Mutating a helical minibinder against a CoA-binding protein

The surface covered by this 82-residue minibinder, on a CoA-binding protein from Bacteroidota, combined a partly hydrophobic helix with neighbouring strands and loops, an exposed tyrosine and several charged side chains. All structures and binding changes described here were computed from predicted interfaces, and none was measured.

Target sequence: MVDYKTLVIGASVNPDRYSHKVVLKLLDSGIKVIPMGINQGNIADLVIVRPFEKQKDIHTVSIYIKPEIQKEYYKYIINLQPKRVLFNPGTENPIFSQILQKHNIYWENSCSLVLLSTNQYQS

Starting binder: NKERSRRRKKELLEEARRKYEELKRAIERRKREGKPVQGERFLERIERLLKQAEENGPDFIEEEILKLVLAQLDSEMAELQQ

Structure prediction before any mutation:
């Protein structure tokens, strides 16, 4: 059985943000989710963890931060050894994608909300 | 209202179908030319979205997410043509 535990990088307390909506959608879909971001607060009953806090057993990293900010996360994400990294719209980063490929970490440019809405997230 | 929202979603889905077909043809052309391609997985994801809309109607997805899909289709096409 594959656990799709997801780390959402760039999570926000602002409910109008897609990174907030995706956390709610993951919860509603029964997927374990860790929201990570610089904004202190909660999304539903989940406390947003501070950047770079240690995590274990992360299957998916869903990225909601801009490419220039992603540079600070390269080593952190590689060390997590996720099964995949998803670049949501506006976060595409060919440099990071090449680094992920060199480390044999699957990546794709896709909207996590689209995948969740179309029953494609667990495939 | 819900009926207007559903009508707008149908229009966005029709536009997405057109852009999807254009991107699919562009990717196929590059493959025939022996060039590397990117976006085949994205194309597959969008195909499944479009099929779901055809079979079940548009209520499964928010209008704003469809607008993101359209923007991503444009971005993928532009990236392919570089």
């Amino acid at each position: 059985m594959v656990d799709y535990k997801t780390l959402v990088i760039g999570a926000s307390v602002n409910p109008d943000r897609y990174s907030h909506k995706v956390v709610l959608k993951l919860l509603d879909s029964g997927i374990k989710v860790i929201p990570m971001g610089i904004n202190q607060g909660n999304i539903a009953d989940l406390v947003i963890v501070r950047p770079f806090e240690k995590q274990k057993d992360i299957h998916t990293v869903s990225i909601y931060i801009k490419p220039e900010i992603q540079k600070e996360y390269y080593k952190y994400i590689i060390n997590l050894q996720p099964k995949r990294v998803l670049f949501n719209p506006g976060t595409e980063n060919p440099i990071f994608s090449q680094i992920l490929q060199k480390h044999n970490i699957y990546w794709e440019n896709s909207c996590s909300l689209v995948l969740l809405s179309t029953n494609q997230y667990q495939s | 209202n819900k009926e207007r929202s559903r009508r707008r979603k149908k229009e966005l889905l029709e536009e997405a179908r057109r852009k999807y077909e254009e991107l699919k043809r562009a990717i196929e052309r590059r493959k025939r030319e022996g060039k590397p391609v990117q976006g085949e997985r994205f194309l597959e994801r969008i195909e499944r979205l479009l099929k779901q809309a055809e079979e079940n109607g548009p209520d499964f997805i928010e209008e704003e997410i469809l607008k993101l899909v359209l923007a991503q289709l444009d971005s993928e096409m532009a990236e392919l043509q570089q």

From the binder's second helix, R41 and R45 formed salt bridges with target E108, while R45, R48 and L49 covered target L115, T118 and Q120. From its third helix, E64 and L68 met target Y18, I65 and V69 lay against target V114, and Q72 reached target N109. Each candidate was built from the best design so far, the reference, and compared with it.

The first candidate combined F60→L and E64→W. F60, in a binder loop, grazed target S117 and T118, while E64 lay against target Y18 and paired with K21. Predicted binding dropped sharply. L60 made no lasting contact, and W64 met target Y18 and L113 without the salt bridge. Losing either the charge pair or the loop's ring could have been responsible.

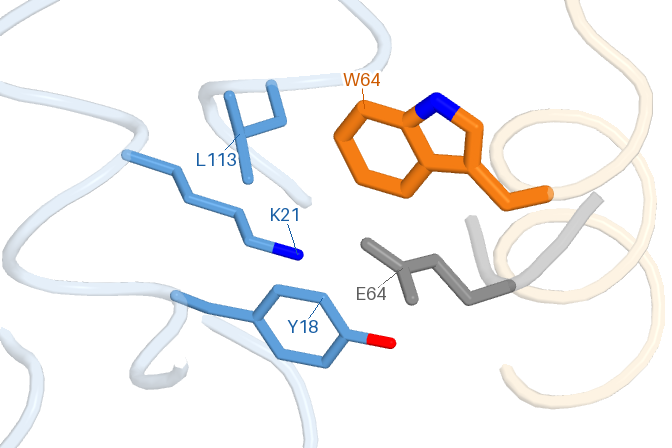
E64→W beside target Y18, K21 and L113, with the old side chain gray, the new one orange and target residues blue. Each close-up shows one of several predicted models, with close polar atoms joined by dashes; only those that persist from model to model count as bonds in the text.

Next came L49→D and Q52→D in the second helix, where L49 rested on target T118 and Q52 brushed target S117 and T118. The modelled affinity was severely compromised. The binder could not be placed reliably, perhaps because carboxylates are costly to bury where a leucine had covered a threonine.

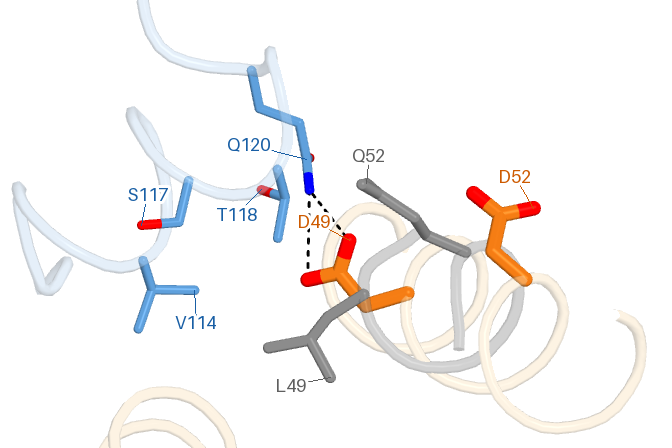
L49→D and Q52→D with target V114, S117, T118 and Q120.

L49→Y and F60→Y put tyrosines at two positions bordering target T118. In silico, this looked like a large downgrade. Y49 still lay on T118, Y60 had no steady partner, and contacts even appeared elsewhere, so the contacts did not explain the loss.

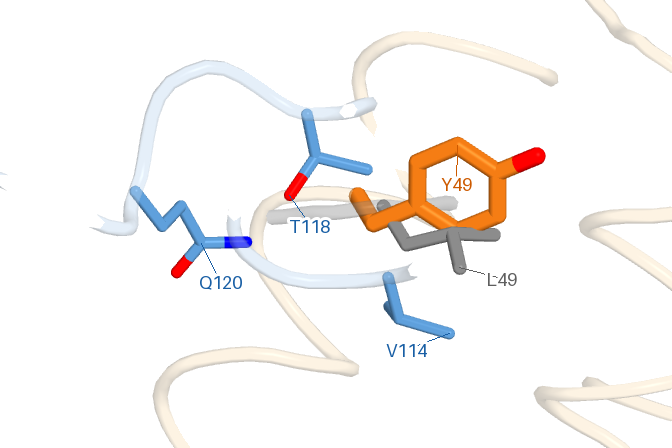
L49→Y with target V114, T118 and Q120.

E64→W was then paired with L68→Y, replacing both third-helix residues that leaned on target Y18. Computed binding fell. W64 moved to target V114, Y68 met target P89, C111 and V114, and binder I65 left target L113. Giving up Y18 and the K21 salt bridge probably outweighed the new packing.

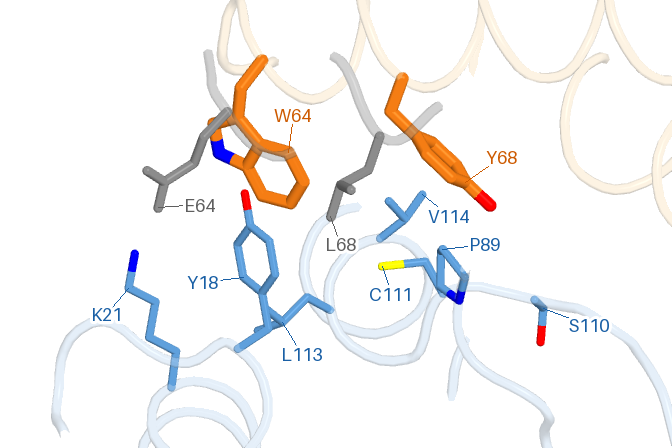
L68→Y and E64→W with target Y18, K21, P89, C111 and V114.

R41→W and Q72→S replaced a salt bridge to target E108 and a hydrogen bond to the backbone of target N109. Together they gave a much poorer predicted affinity. No dependable binding mode emerged; a bulky indole may have suited the acidic site badly, though neither mutation was isolated here.

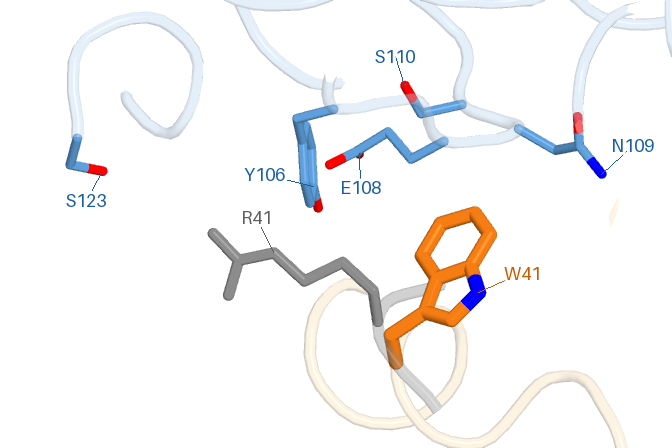
R41→W with target Y106, E108 and S123.

R48→F and L68→K changed the residues resting on target Q120 and Y18, respectively. The calculation indicated a major step down. Both contacts survived, with F48 adding target T118 and K68 adding target P89. Placing a lysine's charge among largely nonpolar neighbours was one plausible cost.

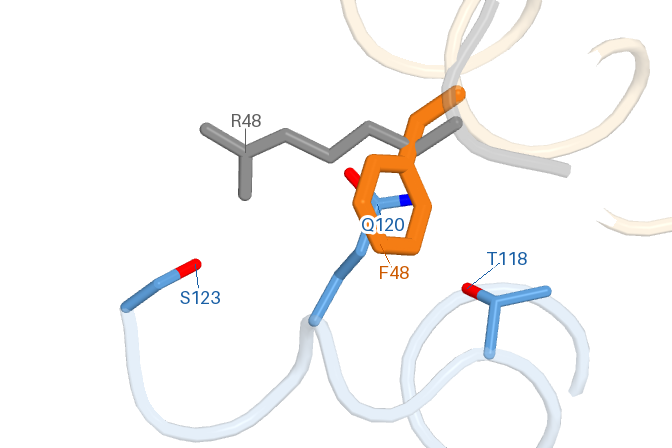
R48→F with target T118, Q120 and S123.

S5→I altered a first-helix serine that had no stable contact with the target. Predicted binding stayed about level. The isoleucine found no partner either, consistent with a position outside the interface.

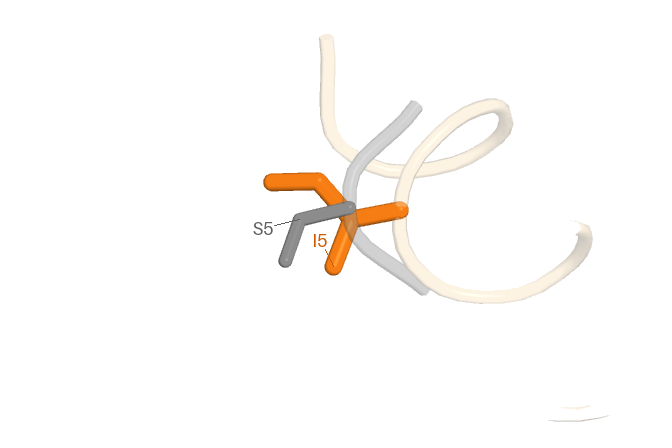
S5→I, with no target residue near enough to draw.

Q72→S was tried alone, shortening the third-helix glutamine that bonded to the backbone of target N109. The modelled affinity improved, and this became the reference. S72 only skimmed target P89 and C111, but binder Q52 gained a hydrogen bond to the backbone of target T118, I65 reached target S117, and L68 reached target C111. The smaller residue may have let the helices settle better, which also cast suspicion on R41→W in the earlier pair.

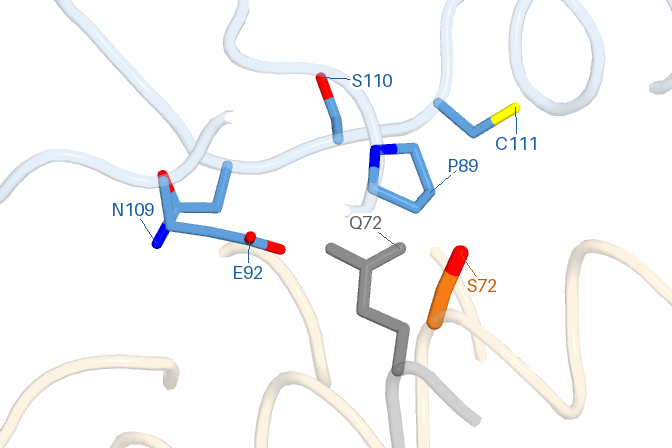
Q72→S with target P89, N109 and C111.

R41→T came with F60→I. By now R41 only brushed target Y106, E108 and S123, and F60 grazed target T118. In silico, the pair looked far worse. T41 rested on E108 and I60 had no steady contact. Binder S75 gained target P89 and G90, while Q52 lost target T118 and E64 stopped packing against target Y18, suggesting that the whole binder had shifted.

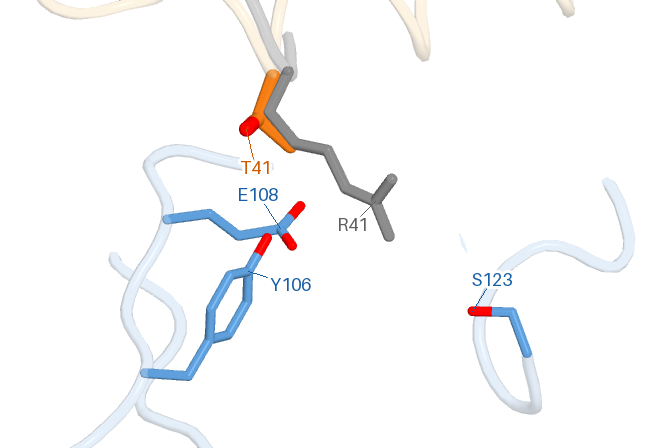
R41→T with target Y106, E108 and S123.

Q52→T and I65→M changed the glutamine bonded to target T118 and the isoleucine seated on target L113, V114 and S117. Computed binding fell steeply. T52 lost its contact, M65 kept L113 and S117 but not V114, and binder E64 slipped off target Y18, despite gains elsewhere. Threonine was probably too short for the backbone bond, and methionine may have fitted less snugly.

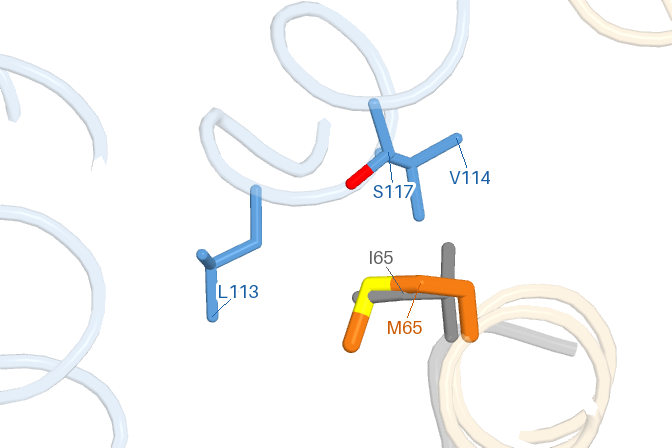
I65→M with target L113, V114 and S117.

I65→W, at that same seat, was combined with R45→N. R45 had bridged to target E108, lain across target L115 and hydrogen-bonded with target Q120, although close to the like charge of target R84. The expected affinity was badly compromised. There was no trustworthy pose, and either the lost polar network or crowding by tryptophan could have accounted for it.

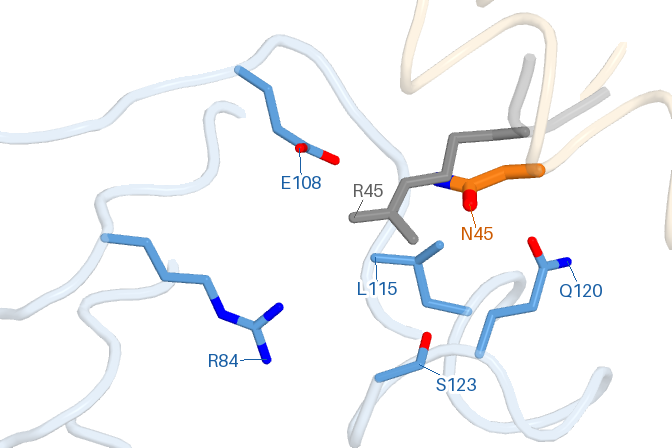
R45→N with target R84, E108, L115 and Q120.

L68→V trimmed the leucine nestled among target Y18, C111 and L113. The model read it as a downgrade. V68 held Y18 and C111 but lost L113, presumably for want of reach.

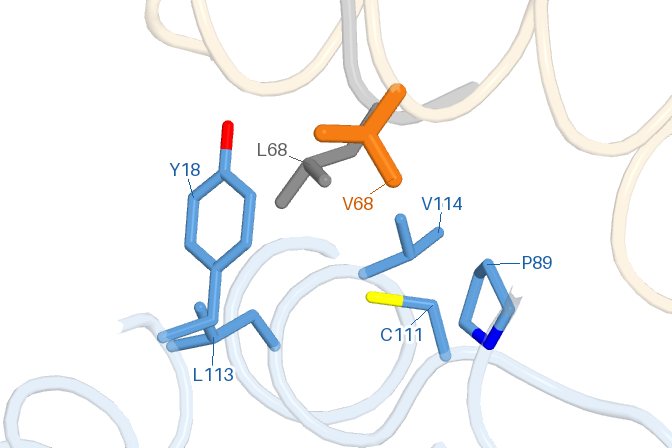
L68→V with target Y18, C111 and L113.

L68→W put a much larger side chain among the same target residues. Predicted binding plunged. The binder no longer had a well-defined placement, suggesting that this hydrophobic niche had too little room for an indole.

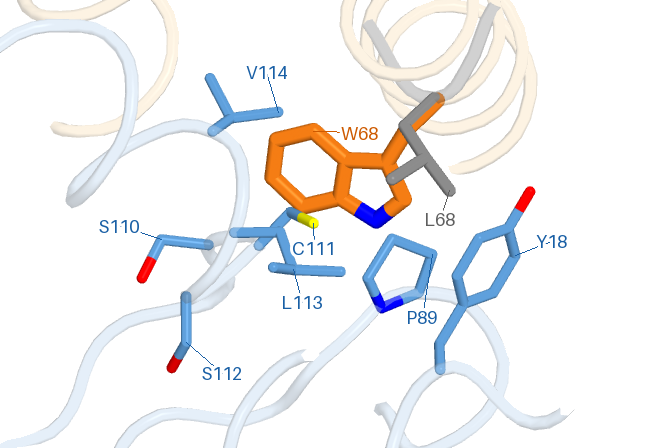
L68→W laid onto the reference's pose, with target Y18, P89, C111 and L113.

R8→E in the first helix and L50→F in the second changed residues with no persistent target contact. The computed affinity improved, and both were carried forward. Neither new residue engaged the target, although binder Q38 now met target W107. The contacts offered little explanation; an indirect effect through helix packing or overall charge was possible.

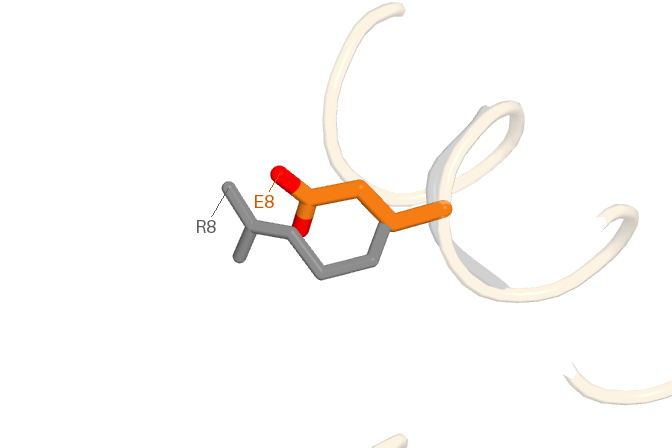
R8→E, with no target residue close enough to show.

R48→K and A71→I followed. R48 lay against target Q120, and A71, in the third helix, had no regular partner. In silico, this looked like an upgrade, and it became the reference. K48 stayed on Q120 and I71 just reached target P89, while binder E64 lost a hydrogen bond to target Y18. A little nonpolar cover for the proline may have helped, though this pair alone could not assign credit.

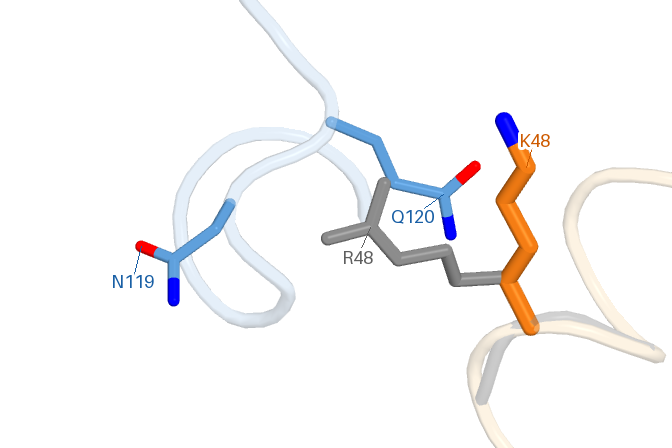
R48→K with target N119 and Q120.

I61→F enlarged a loop residue that lightly touched target T118. Modelled binding held about level, and the reference stood. F61 settled on T118 and binder E64 packed against target K21, while I65 exchanged target V114 for L113, so gains and losses may have cancelled.

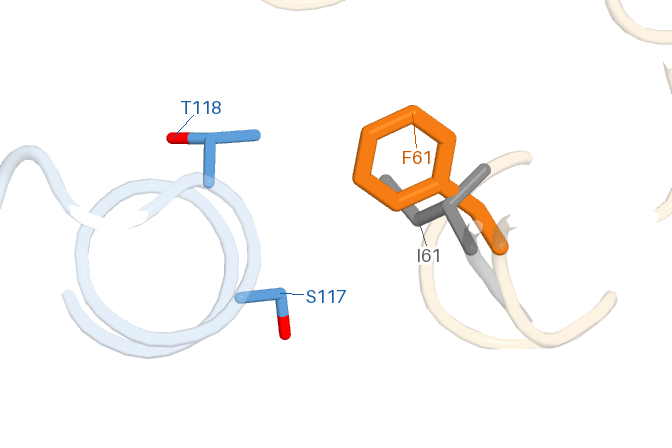
I61→F with target S117 and T118.

K48→R restored the arginine where lysine lay on target Q120. The predicted affinity was essentially conserved, and K48 was kept. Arginine made the same contact, implying that A71→I had supplied the earlier gain.

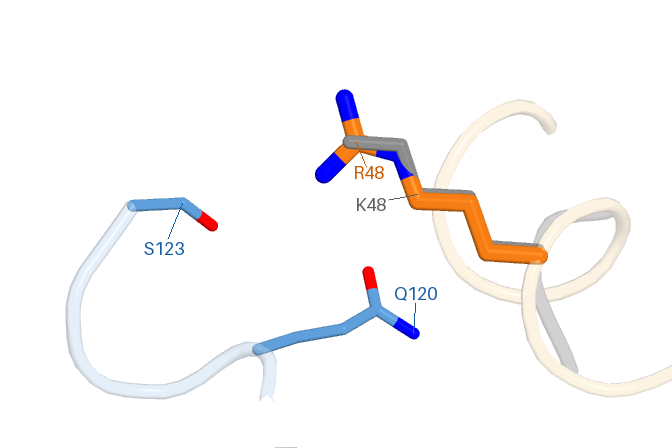
K48→R with target Q120 and S123.

R41→T and I61→F were combined, at positions lightly touching target Y106, E108 and S123 in the first case and target T118 in the second. Computationally it looked like a wash, and neither was adopted. T41 grazed Y106 and E108, F61 again rested on T118, and binder R45 lost some hydrogen bonding to target Q120 but moved clear of target R84. Since threonine was tolerated here, F60→I was the likelier cause of the earlier loss with R41→T, although the background differed.

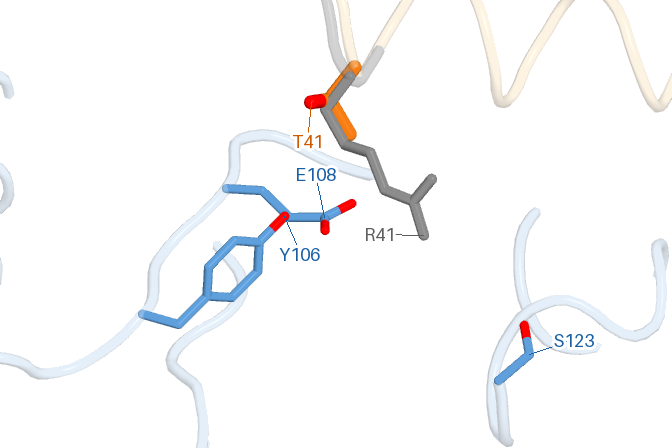
R41→T with target Y106, E108 and S123.

The best design carried R8→E, R48→K, L50→F, A71→I and Q72→S. It had a confidently modelled interface and was predicted to bind far better than the start.

Final binder: NKERSRREKKELLEEARRKYEELKRAIERRKREGKPVQGERFLERIEKLFKQAEENGPDFIEEEILKLVLISLDSEMAELQQ

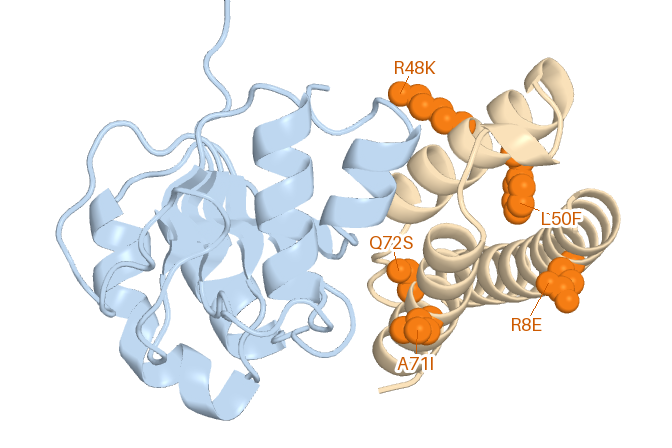
The final complex, with the target pale blue, the binder pale orange and side chains that differ from the start as orange spheres.

On this target, the predictions favored medium-sized aliphatic side chains at the centre of the binder's face: L68 against target Y18, C111 and L113, I65 and the untested V69 over target V114, and L49 on target T118. Around them they favored long polar residues, with R45 engaging target E108 and Q120, Q52 reaching the backbone of target T118, and E64 pairing with target K21. The case for leucine at 68 was the most direct, since the other tested positions in this group changed only in pairs.

The predictions also preferred a small serine at binder position 72, probably isoleucine at 71 and, more tentatively, phenylalanine at 60, while lysine and arginine served about equally at 48. They disfavored candidates that put charges or bulky rings in place of the central aliphatic residues, or shortened the polar ones at 45 and 52. Extra contacts alone were a poor guide to predicted affinity.